Shaping a minibinder for a YkgJ family protein

The target's only tryptophan sits in a loop at the binding site, which also takes in hydrophobic strands and helices carrying glutamates. That target is a YkgJ family cysteine cluster protein from Candidatus Methanosuratincola, possibly just one domain of it. All structures and binding outcomes here are computed, not measured.

Target: MAELKFLTHSTKFKCMRCTRCCSLDVMLSSMEIRRLGASADRGWRTTKKSFRGGRLVCSLLDGDACTIYKERPMLCRVFPFIAIPESEFLETGFQVDPEAIRVSAPDNETYVIIYDTECPGIGEGDPPDPKELLDLTIRHLREMSETEPAGK

Starting binder, 83 residues: QKFYRLLALVYQTGGSPQAIEALFRAIAKHSGKDYVTAEDILKYMKEFLREKHVKRLERMKEKGVKFSLDEFKKMIQYIFDNQ

Co-folded model of the target and the binder:
């Protein structure tokens, strides 16, 4: 069963390219929907899936390899992590791990970073950079609110 | 969008019970209630739900359906199991 934990200084991560997350419904910004075109499901704003070997997986997966790995949607790039303002998370009534890394951002919020314990990349490699994870999360949120310029 | 990051956490975990509970508690607290309504679910999740689930929830909204935590968990898990 998946368990949610907080990024701490002892957390390690390296994407093992297991493709488990390619079966998830990945939420896309409006810019990402336009960029992915036919590979996005516009009706419910997530990555488009296809059956492959009895498994629903992202249509951009070819064998074990994402065909756009270096240009993946932001939520794929931060996976299994997501940054959330500590103030917003505390509204849930859940406790924040005392050892959780706090990252300050220009929006005057302090963020914590949460992850899924079922990702096999957890425990592999090196500690991830909390600022990089935060920057990707913030960029994604900006792109969620942005629209294509009016015009031709 | 209000609660987008908690919603993203639910989607990234494939509907883990902890993530679903976090979303429930945030919505309920924001509304000053100890339940979540079908209208609340539509307000915050509609863009990311298949049409069949939106239609089901719209019927529940018309009936004034309210979800306890356990009922909310079951509804969201059903959605992810039937995507």
């Amino acid at each position: 069963m998946a368990e949610l934990k907080f990024l701490t200084h002892s957390t390690k991560f390296k994407c093992m390219r297991c493709t488990r997350c390619c079966s998830l419904d990945v939420m896309l910004s409006s810019m990402e929907i336009r960029r992915l075109g036919a590979s996005a499901d516009r009706g419910w704003r997530t990555t488009k899936k296809s059956f492959r070997g009895g498994r629903l997986v992202c249509s951009l997966l070819d064998g074990d390899a994402c065909t756009i790995y270096k240009e993946r949607p932001m939520l794929c790039r931060v996976f299994p992590f997501i940054a959330i303002p500590e103030s917003e998370f505390l509204e849930t009534g859940f406790q924040v791990d005392p050892e959780a890394i706090r990252v300050s951002a220009p929006d005057n919020e302090t963020y914590v970073i949460i992850y899924d314990t079922e990702c096999p990349g957890i425990g592999e490699g090196d500690p991830p950079d909390p600022k990089e994870l935060l920057d990707l999360t913030i960029r994604h949120l900006r792109e969620m609110s942005e629209t294509e310029p009016a015009g031709k | 969008q209000k609660f987008y990051r908690l919603l993203a956490l639910v989607y990234q975990t494939g509907g883990s019970p902890q993530a679903i509970e976090a979303l429930f508690r945030a919505i309920a607290k924001h509304s000053g209630k100890d339940y979540v309504t079908a209208e609340d679910i539509l307000k915050y999740m509609k863009e990311f739900l298949r049409e069949k689930h939106v239609k089901r929830l719209e019927r529940m909204k018309e009936k004034g359906v309210k979800f306890s935590l356990d009922e909310f968990k079951k509804m969201i898990q059903y959605i992810f199991d039937n995507q």

Each step mutates the baseline, the best binder so far. Mutations come in groups, so explanations are inferences. Residues belong to the binder unless marked as the target's.

Step 1. Problem: Ala8 in helix 1 grazes target Met27, Leu75 and Ile82, while loop residues Phe48 and Gln83 touch target Met27/Arg45 and Trp44, respectively. Do p.Ala8Tyr, p.Phe48Met and p.Gln83His improve binding? Solution: No, predicted binding falls. Tyr8 hydrogen-bonds to target His140, but Tyr4 loses that bond, suggesting the rings compete.

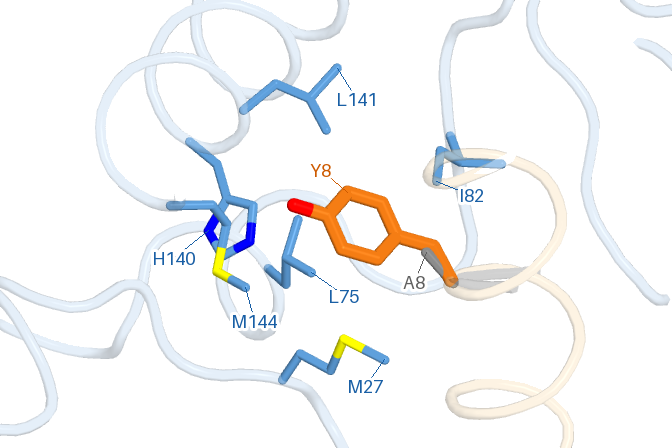
p.Ala8Tyr near target Met27, Leu75 and His140, with the old side chain gray, the new one orange and target residues blue. Throughout, dashed lines are the polar contacts of just the one model drawn; a bond that most other predictions lack is treated as absent in the text.

Step 2. Problem: Arg5 in helix 1 touches target Ile84, Pro85 and Leu141 and pairs with target Glu88; loop residues Gly15 and Lys33 lack steady contacts. How do p.Arg5Gly, p.Gly15Ala and p.Lys33Asn compare with the baseline? Solution: Predicted binding improves, and all three carry forward. Gly5 makes little contact, but Phe3 now packs against target Glu88 and bonds to it through its own backbone, perhaps because the arginine has made room.

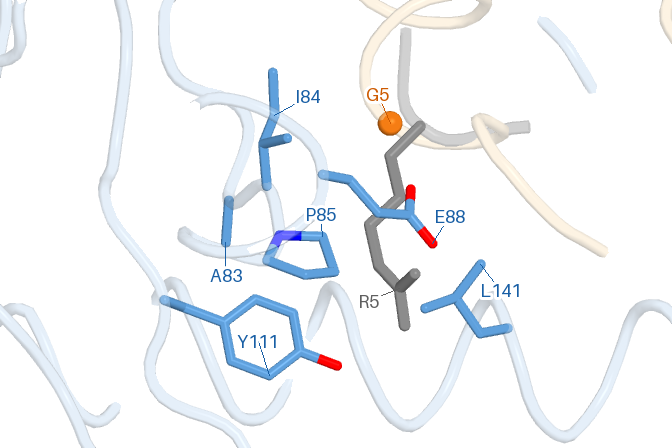
p.Arg5Gly near target Ile84, Pro85 and Glu88.

Step 3. Problem: Gly5 skims the target's Ile82–Ile84 strand, and loop residues Glu47 and Arg50 form salt bridges with target Arg45 and Asp41. Will p.Gly5Met, p.Glu47Asp and p.Arg50Pro weaken binding? Solution: No, it is predicted to be about equal, so the baseline stays. Met5 adds hydrophobic packing, possibly offsetting the loss of both bridges.

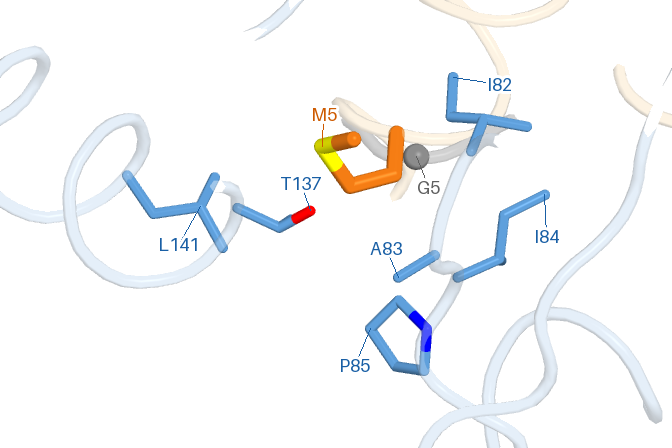
p.Gly5Met near target Ile82, Ile84 and Leu141.

Step 4. Problem: Tyr4 in helix 1 lies against target Met27, His140, Leu141 and Met144. In helix 2, Ala19 grazes target Leu4 and Glu21 touches target Phe94. Are p.Tyr4Lys, p.Ala19Ile and p.Glu21Gln a gain or a loss? Solution: A predicted loss. Lys4 reaches only target Met144, and Gln21 loses contact. A charged chain probably covers this largely hydrophobic patch poorly.

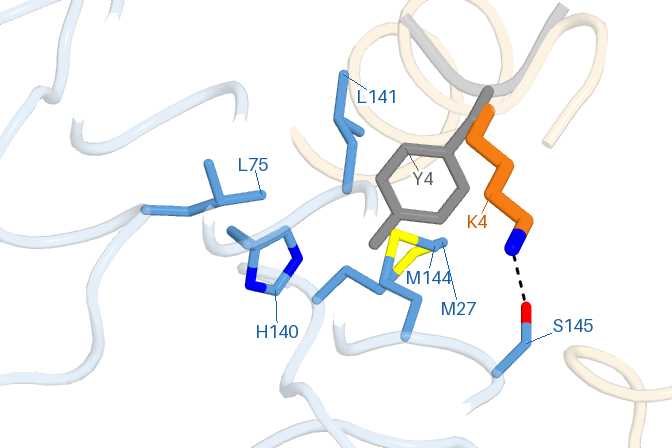
p.Tyr4Lys near target Met27, His140 and Met144.

Step 5. Problem: Tyr4 also hydrogen-bonds to target His140, while Ala22 and Arg25 in helix 2 rest on target Thr92 and Phe94. Do p.Tyr4Arg, p.Ala22Asn and p.Arg25Tyr help? Solution: No, the modelled binding is worse. Arg4 retains only target Met144, and each helix 2 replacement keeps just one partner, so thinner packing may be responsible.

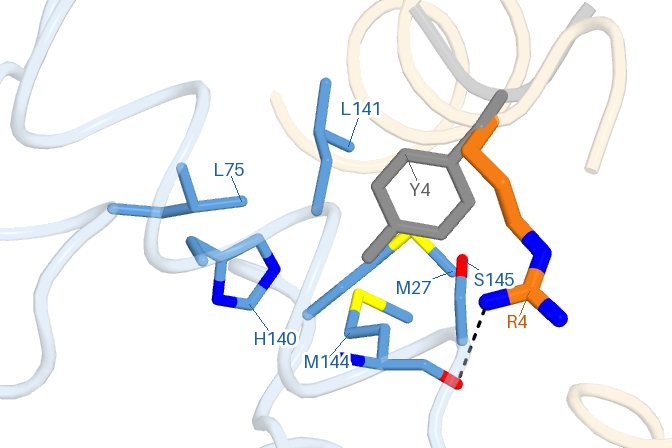
p.Tyr4Arg near target His140, Leu141 and Met144.

Step 6. Problem: Tyr4, Ala19 and Arg25 lie by target His140, Leu4 and Phe94, respectively. Does binding improve with p.Tyr4Met, p.Ala19Ile and p.Arg25Gln? Solution: No, it declines sharply in the prediction. Met4 misses target Met27 and His140, suggesting hydrophobicity alone cannot replace the ring. Ile19 packs against target Leu4 while Leu9 loses it.

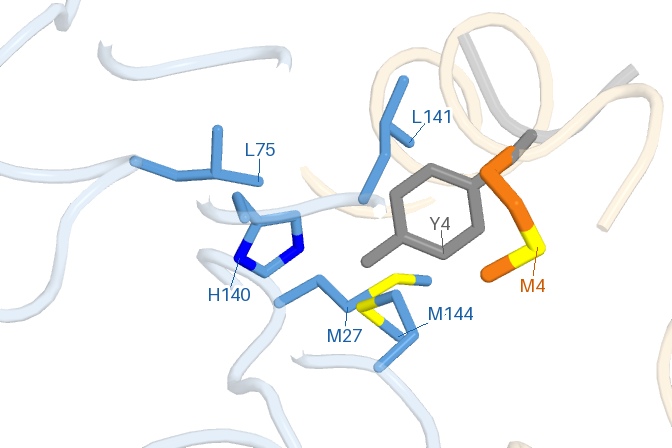
p.Tyr4Met near target Met27, Leu141 and Met144.

Step 7. Problem: Tyr4 spans its patch, Glu21 touches target Phe94, and Arg50 meets target Asp41 and Trp44. Will p.Tyr4Lys, p.Glu21Tyr and p.Arg50Tyr bind worse? Solution: Yes, worse binding is expected. The new tyrosines keep their predecessors' partners, but Lys4 touches only target Leu141, again implicating position 4.

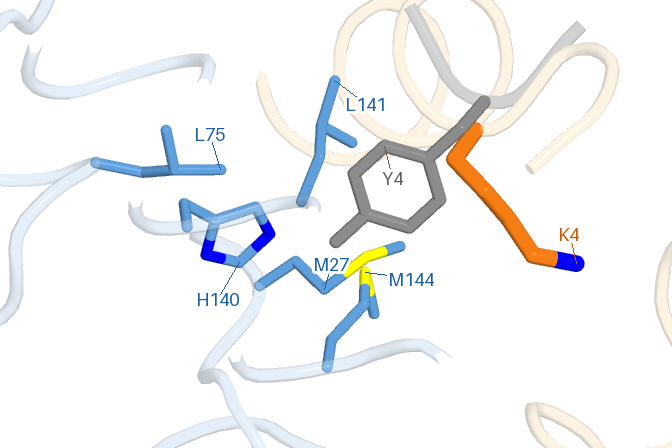
p.Tyr4Lys near target Met27, His140 and Leu141.

Step 8. Problem: Lys2, in the opening loop, pairs with target Glu91; Tyr4 bonds to target His140, and Gly5 skims target Ile84. Where do p.Lys2Asp, p.Tyr4Glu and p.Gly5Glu take binding? Solution: To a large predicted loss. The salt bridge disappears, Glu4 makes little contact, and Glu5 approaches target Glu88, where like charges probably repel.

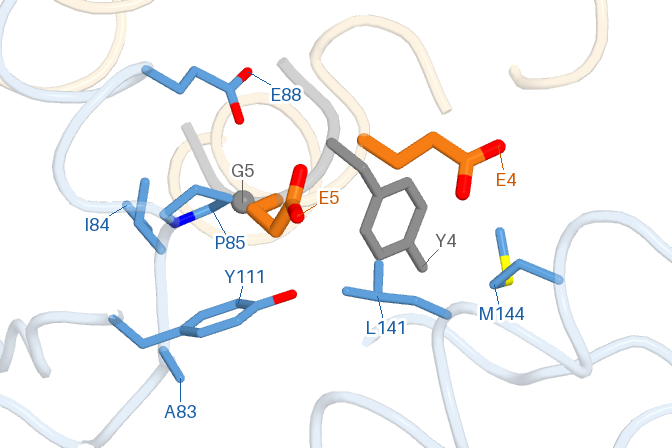
p.Gly5Glu and p.Tyr4Glu near target Glu88, Leu141 and Met144.

Step 9. Problem: Phe3, in the opening loop, rests on target Glu88 and Glu91; Tyr4 covers its patch, and Arg25 touches target Thr92 and Phe94. Do p.Phe3Ile, p.Tyr4Asn and p.Arg25Met strengthen binding? Solution: No, computed binding drops. Ile3 loses the backbone hydrogen bond, Asn4 keeps only target Met144, and Met25 leaves target Phe94. Each loss could contribute.

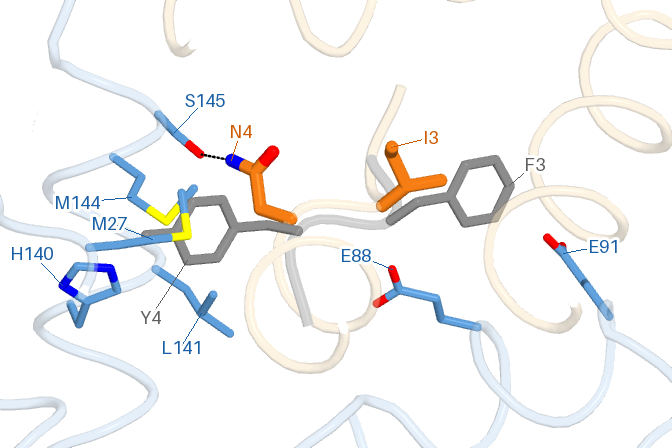
p.Tyr4Asn and p.Phe3Ile near target Glu88, His140 and Met144.

Step 10. Problem: Tyr4 bonds to target His140, Leu9 in helix 1 packs among target Leu4, Ile82, Ile84 and Ile114, and Gln83 touches target Trp44. Do p.Tyr4Trp, p.Leu9Tyr and p.Gln83Trp improve on the baseline? Solution: No, predicted binding is on a par, and the baseline stays. Trp4 lacks the hydrogen bond but covers target Met27, Leu75, Thr137, His140 and Leu141. Broad aromatic coverage may be what matters.

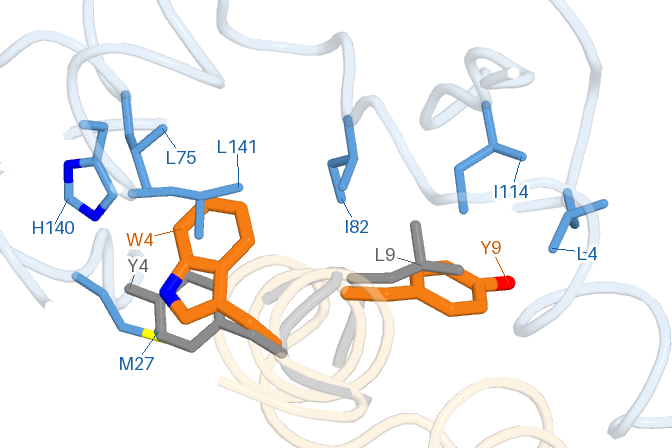
p.Tyr4Trp and p.Leu9Tyr near target Leu4, Ile82 and His140.

Step 11. Problem: Ala19 grazes target Leu4, Glu21 touches target Phe94, and Phe48 now contacts target Met27, Arg45 and Met144. Will p.Ala19Pro, p.Glu21Asn and p.Phe48Lys hurt binding? Solution: Yes, it is predicted to be far worse. The binder shifts, and Asn21 and Lys48 have no steady partners. Proline may strain helix 2, while lysine seems ill suited to methionines and an arginine.

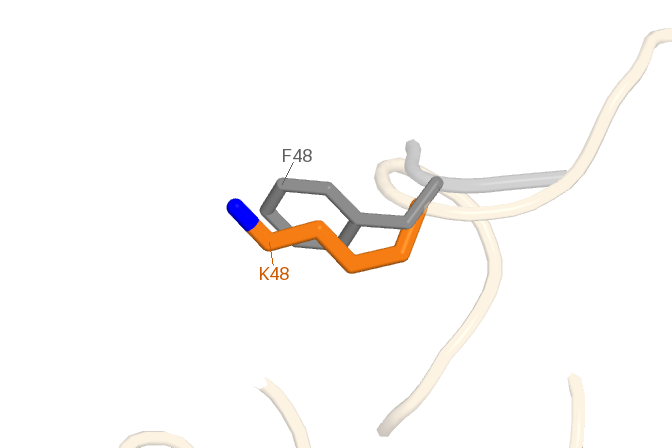
p.Phe48Lys, with the old binder laid onto the new pose and no target residue close enough to draw.

Step 12. Problem: Gln12 in helix 1 touches target Phe79 and bonds to the backbone of target Pro80 and Phe81; Gln18 and Ala19 in helix 2 adjoin target Leu4. Are p.Gln12Glu, p.Gln18Tyr and p.Ala19Leu a gain or a loss? Solution: Seemingly a loss, as modelled. Glu12 loses those bonds and may be costly to bury. Tyr18 moves to target Ala2, and Leu19 may displace Leu9 from target Leu4.

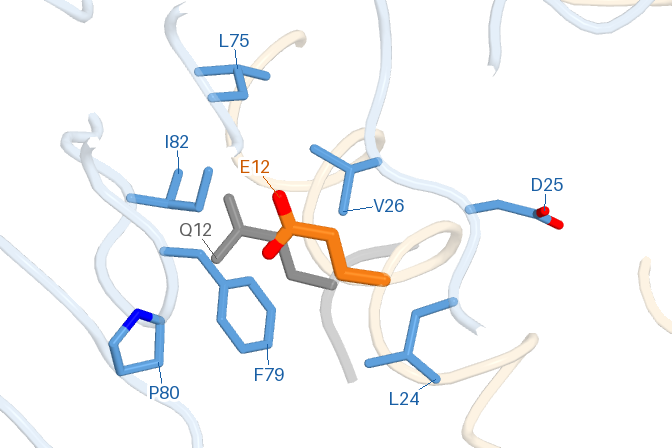
p.Gln12Glu near target Val26, Phe79 and Pro80.

Step 13. Problem: Phe3 rests on target Glu88 and Glu91, Arg50 pairs with target Asp41, and Phe80 in helix 5 grazes target Asp25. Do p.Phe3Tyr, p.Arg50Asp and p.Phe80Tyr raise binding? Solution: No, predicted binding stays about the same, as does the baseline. Tyr3 and Tyr80 hydrogen-bond to target Glu91 and Asp25, perhaps balancing the lost salt bridge.

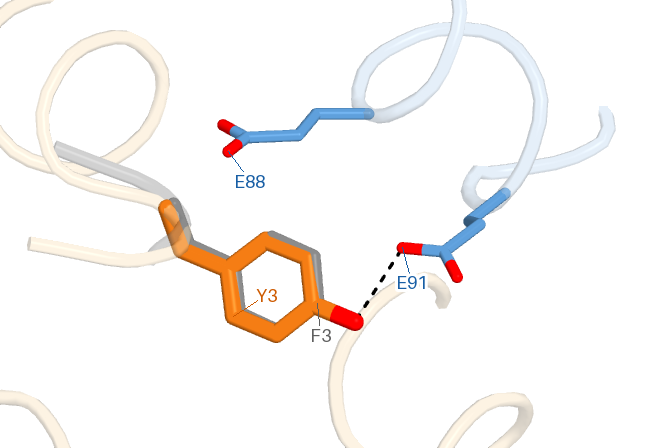
p.Phe3Tyr near target Glu88 and Glu91.

Step 14. Problem: Phe3, Ala22 and Glu47 contact target Glu88/Glu91, Thr92/Phe94 and Arg45, respectively. How do p.Phe3Tyr, p.Ala22Glu and p.Glu47Asp compare? Solution: Predicted binding declines. Glu22 bonds to target Thr92 but puts charge against target Phe94. It is the likeliest cause, since the other mutations each appeared in neutral steps, though Tyr3 misses target Glu91 here.

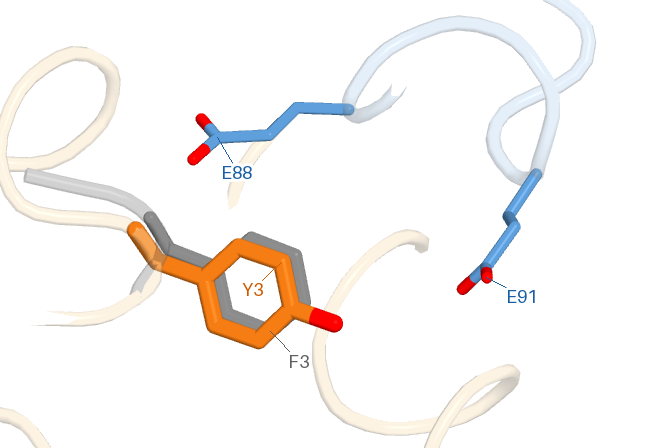
p.Phe3Tyr beside target Glu88 and Glu91.

Step 15. Problem: Phe3 covers target Glu88 and Glu91, Tyr11 in helix 1 touches target Asp25 and Met27, and Phe48 spans target Met27, Arg45 and Met144. Will p.Phe3Ala, p.Tyr11Phe and p.Phe48Leu bind worse? Solution: Yes, the prediction is worse. Phe11 keeps its partners, but Ala3 retains just its backbone bond and Leu48 only target Met27. The smaller side chains probably cover too little.

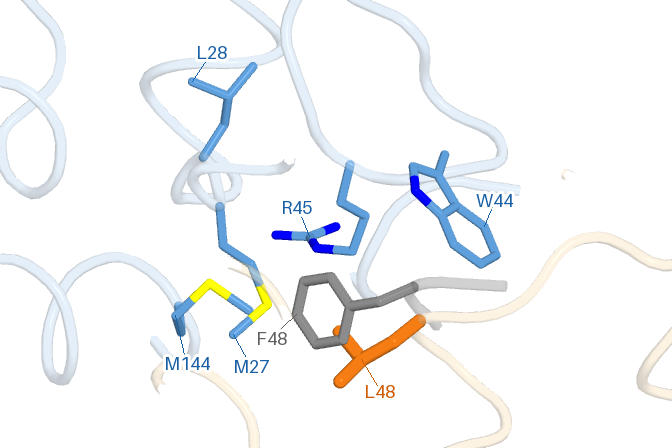
p.Phe48Leu near target Met27, Arg45 and Met144.

Step 16. Problem: Gln12 bonds to the target backbone beside target Phe79, Ala22 rests on target Thr92 and Phe94, and Lys29 in helix 2 touches target Glu91. What do p.Gln12Met, p.Ala22Leu and p.Lys29Arg do to binding? Solution: They bring a predicted gain, and all carry forward. Met12 packs along target Phe79–Ile82, Leu22 adds target Phe89, and Arg29 bonds to the backbone of target Glu91. Fuller hydrophobic packing plausibly outweighs the glutamine's lost bonds.

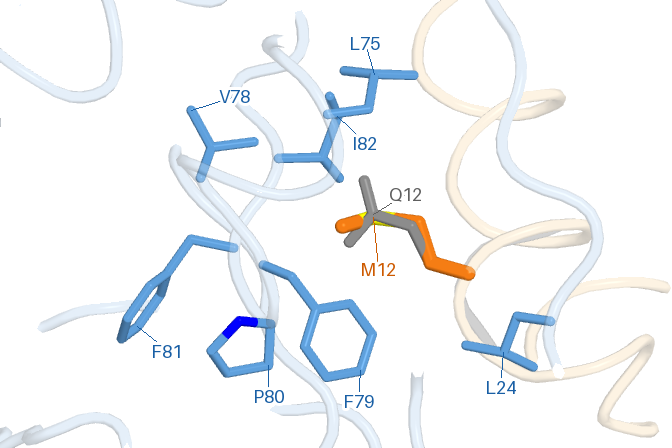
p.Gln12Met near target Phe79, Pro80, Phe81 and Ile82.

Step 17. Problem: Lys2 pairs with target Glu91, Glu47 now only packs against target Arg45, and Lys55 in helix 4 lacks steady contacts. Do p.Lys2Arg, p.Glu47Asp and p.Lys55Arg improve binding? Solution: No, computed binding is about the same, so the baseline stays. Arg2 preserves the salt bridge, Asp47 grazes target Arg45, and Arg55 stays clear. Conserving every charge probably limits the effect.

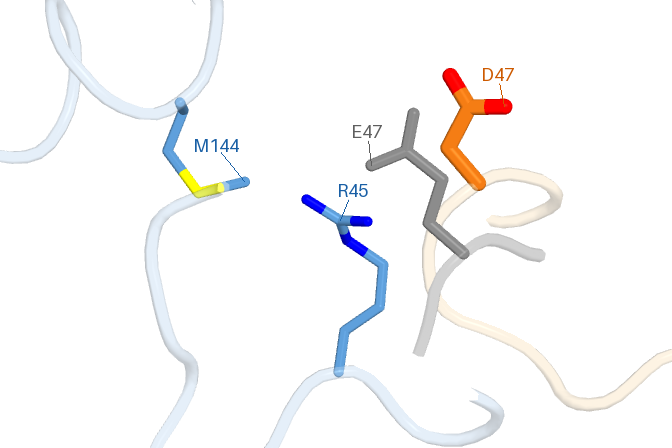
p.Glu47Asp near target Arg45 and Met144.

Step 18. Problem: Phe3 bonds to target Glu88, Leu6 in helix 1 touches target Ile84 and Thr92, and Phe48 spans target Met27, Arg45 and Met144. Do p.Phe3Ala, p.Leu6Met and p.Phe48Tyr improve on the baseline? Solution: No, predicted binding declines. Tyr48 keeps its partners, but Met6 leaves target Thr92, Ala3 loses the bond, and Lys2 and Arg29 lose their links to target Glu91. Loosening around the glutamates may explain it.

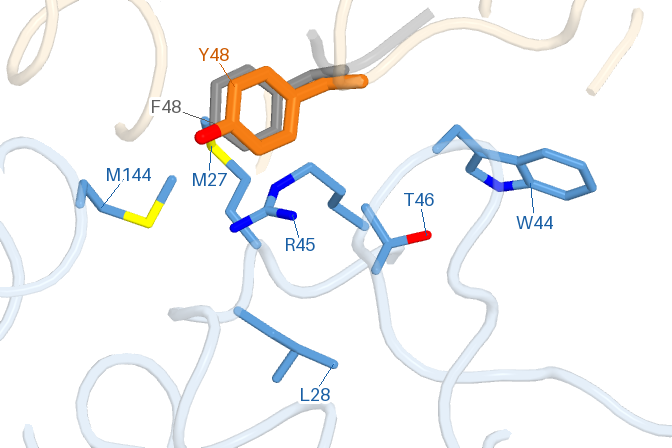
p.Phe48Tyr near target Met27, Arg45 and Met144.

The best design comes from step 16 and is predicted to bind far better than the start, with a confidently modelled interface. It carries p.Arg5Gly, p.Gln12Met, p.Gly15Ala, p.Ala22Leu, p.Lys29Arg and p.Lys33Asn.

Final binder: QKFYGLLALVYMTGASPQAIELLFRAIARHSGNDYVTAEDILKYMKEFLREKHVKRLERMKEKGVKFSLDEFKKMIQYIFDNQ

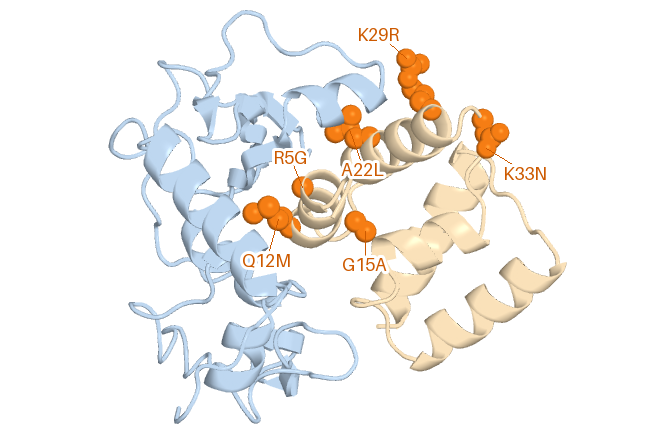
The final complex, with the target pale blue, the binder pale orange and side chains that differ from the start as orange spheres.

So what does this target want? The predictions favor a large aromatic at binder position 4, against target Met27, His140 and Leu141, with phenylalanine at 48 nearby and a ring at 3 over target Glu88. They favor hydrophobic side chains at 6, 9 and 12 along the target's strands, and leucine at 22 against target Phe89 and Phe94. Near target Glu91, they favor a positive residue at 2 and arginine at 29. Glycine suits position 5, though methionine appears tolerable, and the salt bridges at 47 and 50 seem negotiable.

Subject to the caveat that mutations were grouped, the predictions argue against non-aromatic residues at 3, 4 and 48, acids at 2, 5, 12 and 22, a competing ring at 8, and bulk or proline at 19.